Shaping a nanobody against a DUF6881 protein

The target is a bacterial protein containing a DUF6881 domain, and the sequence here may cover only one domain. The binder is a 124-residue nanobody.

Target sequence: MMYIQVKWIHSLSSEPVVMYSEIDQSGWEIRKVEVYADGRMGFASSSESKGGSGLSREPLPSIAEIAADPQFEPAEINQIDFERVWSKAHG

Starting nanobody: QVQLQQSGGGLVQAGGSLRLSCAASGRTLSKYDTGWFRQAPGKEREFVGGINKLFGRPTYADSVRGRFTISRDDAKATVYLQMNSLKPEDTAVYYCATSSESSSIDDEDTWDIWGQGTQVTVSS

Modelled complex:
């Protein structure tokens, strides 16, 4: 499992500003948390979703591919950081 | 040499619908960021919506979300903007744009190829 955080630089209120993903060895997103500028959170997995969030229908790009686009700031994170955000999104 | 040819637009009553088209020549649209912008008289050009090549998901400005839909037909090299529930404040010249490199919603200078513009006028 690989865990990433992607900050998304934009001024839209209806799109997330930070996205967290749990990614399997084949590059598929299996859990996601989306954080909005006002602090609202959405989440998704194979069994549940909330806040309009949904899992990617394609393998995610690599961190290098994401980083090549200056509107995104990706970083690898560890499982503990992801689980903290996942718990926070569930309230 | 890449060109974007726009069509559609016109005059419509409030509450009506229009579909704008943007046909690309010499470019595979799935390899580029694509977007729609608009400029009302006396105002700065603003982002309407777009599709980022990396994630492929449509994004929309808050003012149009739920009313406008972007779609892409790669076989025809065409991007569409379906505009529903139109309001007088949607009156503007609409531009499609692409970027061969990374684009930014907040910086129109990051978009390198622009269509010629299509007037949309919504009467009350």

The site takes in the target's loop from I9 to P16, strand residues including W8, K32, E34 and F72, and the stretch from P61 to Q71, which holds a helix. Both chains are numbered sequentially, without an antibody scheme. Every structure and binding change here is a computational prediction, not an observation. Each variant is built from and compared with the reference, the best design so far.

Q: Would you expect F55L, in the binder's CDR2, to loosen its hold on the target?

A: No, the predicted hold is about unchanged. Neither the start nor the variant can be placed reliably on the target, so there are no contacts to compare. The start remains the reference.

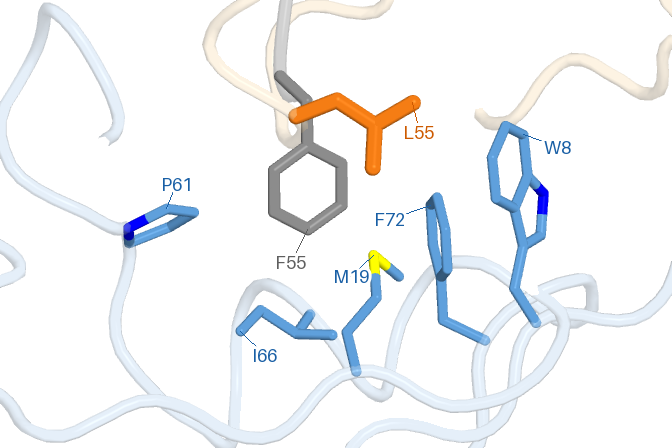
F55L near target P61, I66 and F72, with the old side chain gray, the new one orange and target residues blue. These views use one predicted model apiece and draw its polar contacts as dashes; the discussion ignores those that don't recur across predictions.

Q: Does F55L/D106P, which includes a CDR3 mutation, help or hurt?

A: It hurts predicted binding and is dropped. Proline removes a charge and restricts the backbone, but with the binding mode still uncertain, contacts offer no explanation.

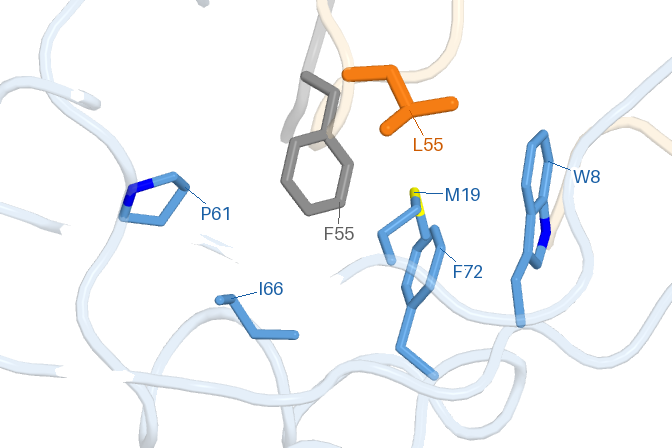
The F55L mutation, with target W8, M19, P61, I66 and F72.

Q: Is the N52T variant, in CDR2, a tighter or a looser binder than the reference?

A: Tighter, in the model, and it becomes the reference. A credible pose now appears, with T52 just brushing the target's W8, Q71 and F72. Threonine's methyl group may suit these aromatic neighbors better than asparagine's amide.

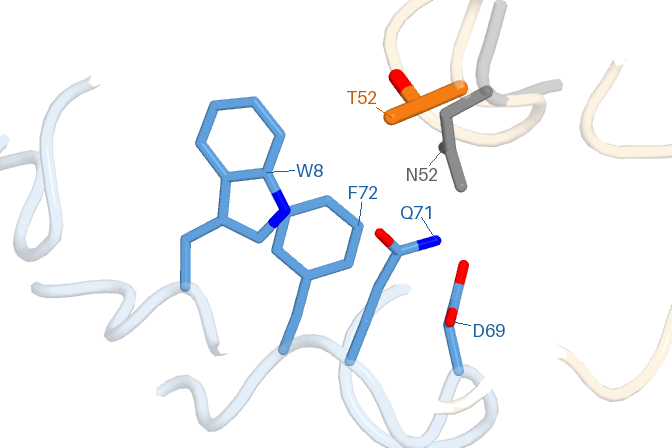
N52T beside target W8, D69, Q71 and F72.

Q: Is the L54T variant, also in CDR2, a stronger binder?

A: No, it is predicted to be weaker and is set aside. L54 rests against the target's P61, I66 and F72, whereas the variant has no dependable pose. In this reference, a smaller, more polar side chain probably gives up useful hydrophobic contact.

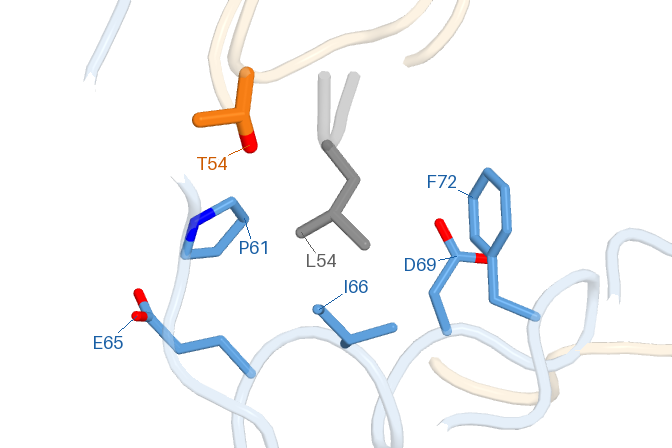
L54T laid onto the earlier design's pose, near target P61, I66, D69 and F72.

Q: Would you expect S102W, in CDR3, to loosen the hold?

A: Yes, the computed hold loosens greatly, so serine stays. S102 only grazes the target's D69, P70 and Q71, and with tryptophan the pose becomes uncertain. There may be too little room here for so large a ring.

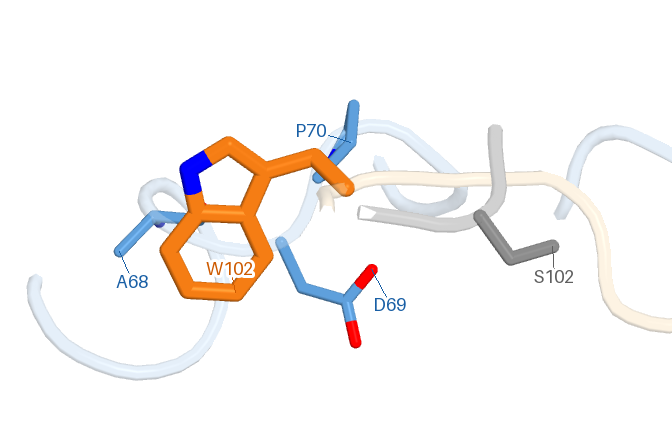
S102W overlaid on the earlier pose, with target A68, D69 and P70.

Q: Does T52D help or hurt?

A: It hurts, by prediction, and is discarded. Threonine's light contact with the target's W8, Q71 and F72 gives way to an uncertain placement. A negative charge is plausibly unwelcome beside aromatic rings and the target's acidic D69.

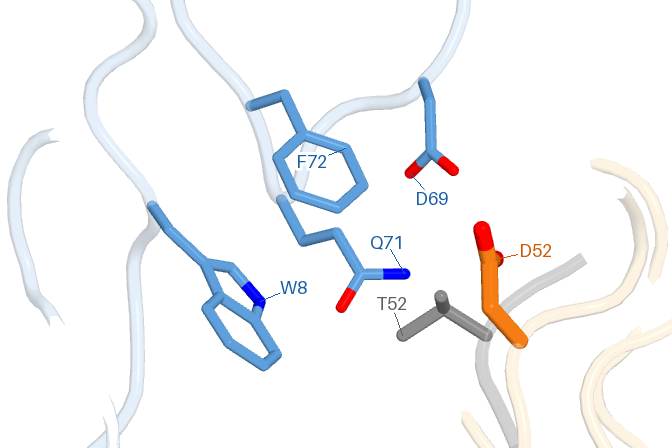
T52D overlaid on the earlier pose, among target W8, D69, Q71 and F72.

Q: Does R57Y, in CDR2, make a tighter or a looser binder?

A: A far looser one, in the model, so arginine stays. R57 lies against the target's W8 and P16 and forms salt bridges with E15 and E34, despite the like charge of K32 nearby. Neutral tyrosine cannot make those bridges, which may be why no reliable pose remains.

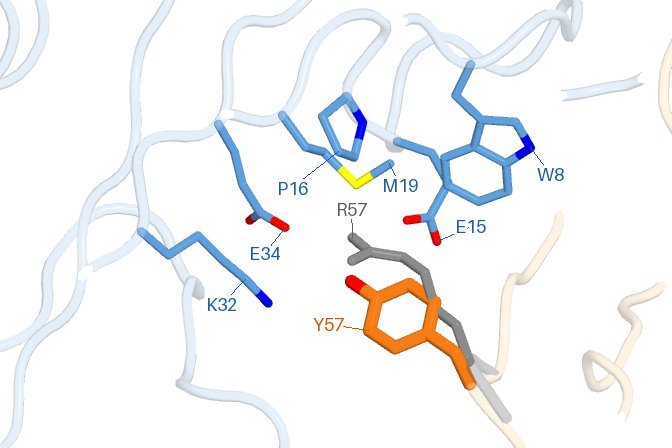
R57Y laid onto the earlier pose, with target W8, E15, P16, K32 and E34.

Q: With T52 in place, is the F55L variant a stronger binder?

A: Yes, it is predicted to be stronger, and it becomes the reference. Leucine touches the same target residues as phenylalanine: P61, I66 and F72. Around it, binder T52 settles against F72, K53 gains a salt bridge to D69, and L54 leaves I66 and F72 for A68, while framework F47 loses the target's L12. The smaller side chain may let CDR2 seat differently, a benefit that does not show without N52T.

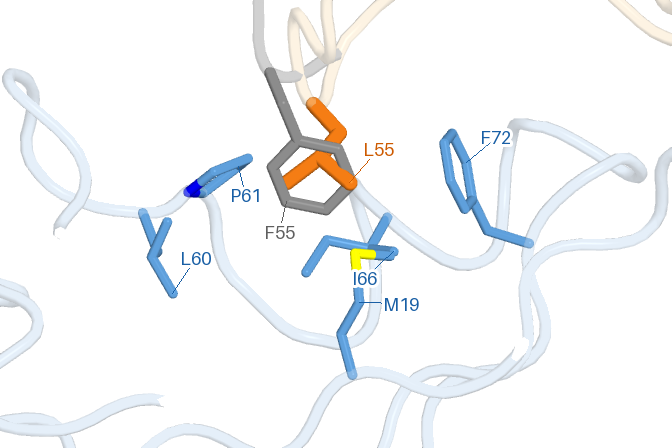
F55L beside target M19, L60, P61, I66 and F72.

Q: Would you expect T52I to loosen the hold?

A: Yes, the predicted loss is large, and threonine stays. T52 sits against the target's Q71 and F72, but the isoleucine variant cannot be placed with confidence. Both side chains branch near the backbone, so the added bulk or the missing hydroxyl is the likely trouble.

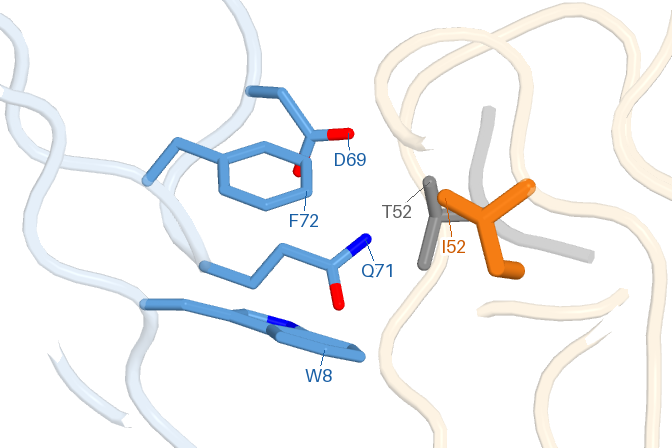
T52I with target W8, D69, Q71 and F72.

Q: Does T59A, in CDR2, help or hurt?

A: It helps predicted binding and is carried forward. Threonine touches the target's L12 and E15 and hydrogen-bonds to E15; alanine gives up that bond and lies against W8 and E15. The backbone of binder Y60 gains hydrogen bonds to the target's S14 and E15, and F47 regains L12, though L55 loses I66. A smaller side chain seems to let the target's loop come closer.

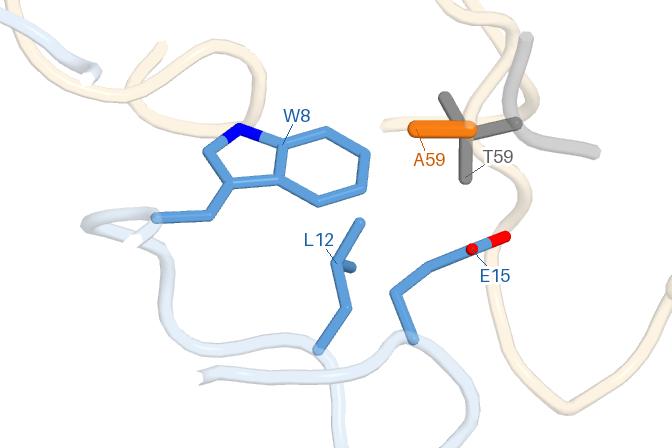
T59A next to target W8, L12 and E15.

Q: Does the reversion T52N give a tighter or a looser binder?

A: Looser, as computed, so it is not kept. Asparagine hydrogen-bonds to the target's D69 and still touches F72, but lacks threonine's contacts with W8 and Q71. Binder K53 and L54 also lose contact with the target's D69 and A68, respectively. The new bond apparently cannot repay the lost packing.

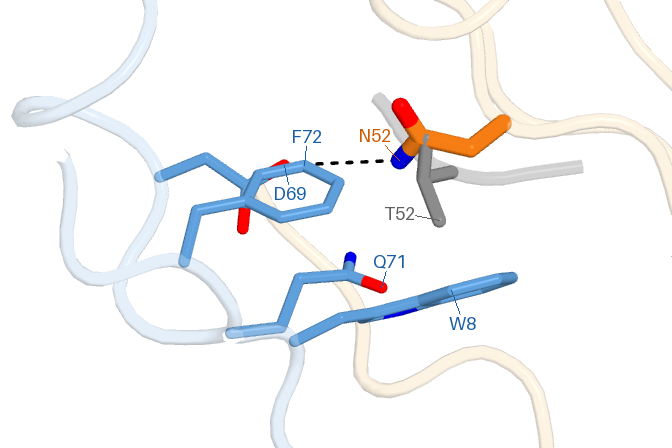
T52N among target W8, D69, Q71 and F72.

Q: With L55 and A59 present, is the L54T variant a stronger binder?

A: Yes, stronger in the model, and it is the new reference. Leucine by now touches only the target's A68, whereas threonine meets I66, D69 and F72 and hydrogen-bonds to D69. Binder L55 regains the target's I66, though Y60 loses its backbone bond to S14. The earlier, opposite result probably reflects leucine then having a hydrophobic patch to lose.

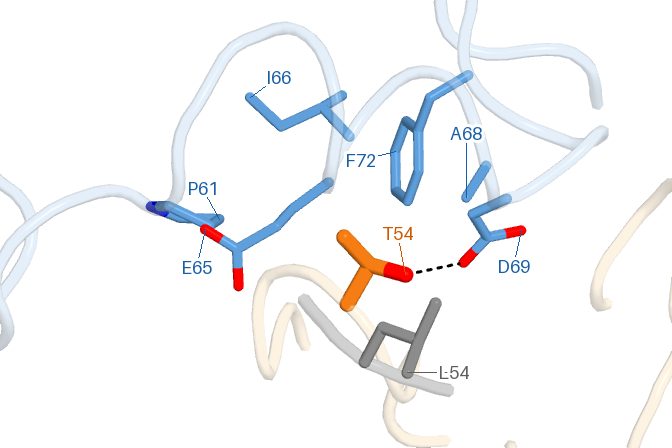
L54T with target I66, A68, D69 and F72.

Q: Would you expect A59Q to loosen the hold?

A: Yes, the modelled hold loosens sharply, and alanine stays. A59 fits against the target's W8 and E15, while glutamine leaves the pose in doubt. The longer side chain likely crowds this spot.

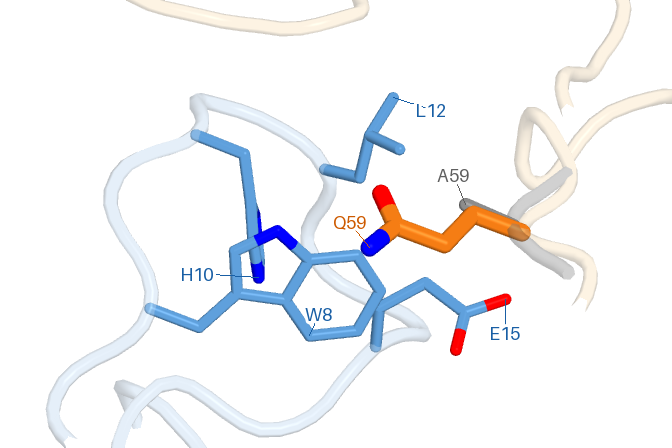
A59Q overlaid on the earlier pose, with target W8, H10, L12 and E15.

Q: Does A59R help or hurt?

A: It hurts predicted binding badly and is dropped. Arginine adds the target's L12 to alanine's contacts with W8 and E15, but binder F47 loses L12. Binder R57 gains the target's M19 while losing P16 and its salt bridge to E15. Bulk here appears to displace its neighbors.

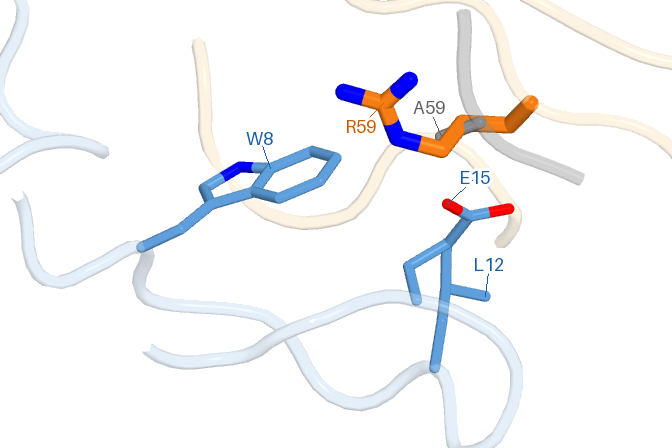
A59R against target W8, L12 and E15.

Q: Is the K53H variant, in CDR2, tighter or looser?

A: Neither; its predicted affinity roughly matches the reference, which stays. Lysine rests on the target's D69, and histidine hardly reaches it. Binder R57 picks up the target's M19 and Y60 recovers its backbone bond to S14, perhaps offsetting the loss.

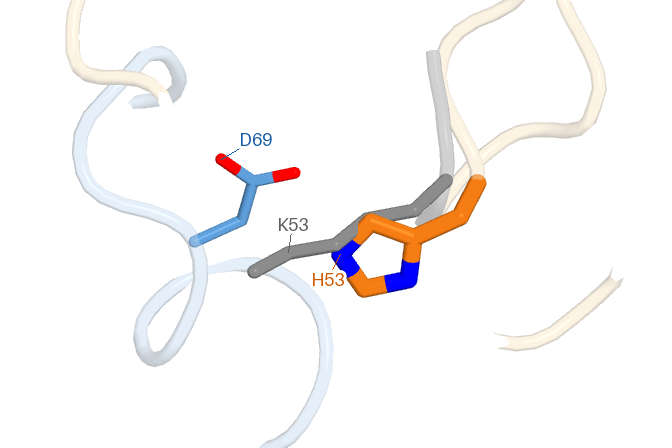
K53H beside target D69.

Q: Is the P58H/D106E variant, altered in CDR2 and CDR3, a stronger binder?

A: Yes, it is predicted to be stronger and is kept. P58 skims the target's W8 and E15, and histidine skims only E15. Glutamate at 106 keeps aspartate's contacts with the target's S11 and L12 and its hydrogen bond to the S11 backbone, adding contact with H10 and a bond to the S11 side chain. Binder R57 gains the target's F72 but loses P16 and the E15 bridge, and K53 loses D69. Glutamate's longer reach may help, but neither mutation is tested alone, so neither can claim the gain.

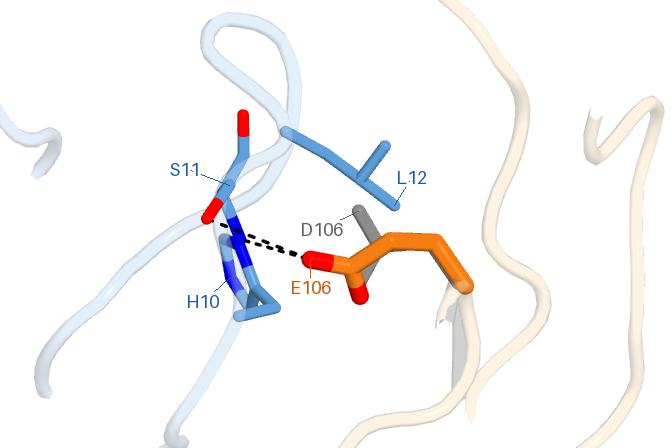
The D106E mutation, with target H10, S11 and L12.

The best design overall is N52T/L54T/F55L/P58H/T59A/D106E. It has a confidently modelled interface and is predicted to bind far better than the start.

Final nanobody: QVQLQQSGGGLVQAGGSLRLSCAASGRTLSKYDTGWFRQAPGKEREFVGGITKTLGRHAYADSVRGRFTISRDDAKATVYLQMNSLKPEDTAVYYCATSSESSSIEDEDTWDIWGQGTQVTVSS

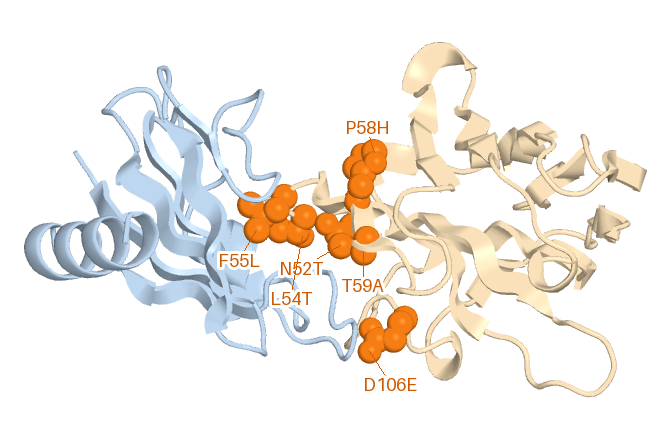
The whole final complex, with the target pale blue, the binder pale orange and side chains that differ from the start as orange spheres.

The predictions favor an interface carried mainly by CDR2. Against the target's patch of W8, P61, I66 and F72, they prefer compact side chains on the binder: threonine at 52, leucine at 55 and, once its neighbors suit it, threonine at 54, bonding to the target's D69. They favor keeping binder R57, paired with the target's E34, and a tiny residue at 59, against W8 and E15.

Along the target's H10 to E15 loop, the modelled support comes from binder E106 and framework residues: F47 on L12, the Y60 backbone and R65 on E15, and D62 on S13 and S14. Binder D33 also bonds to the target's Q71. None of these is varied alone.

The predictions disfavor asparagine, aspartate or isoleucine at binder position 52, tyrosine at 57, long side chains at 59 and tryptophan at 102. They also favor retesting a mutation after nearby positions change, since its computed effect can depend on them.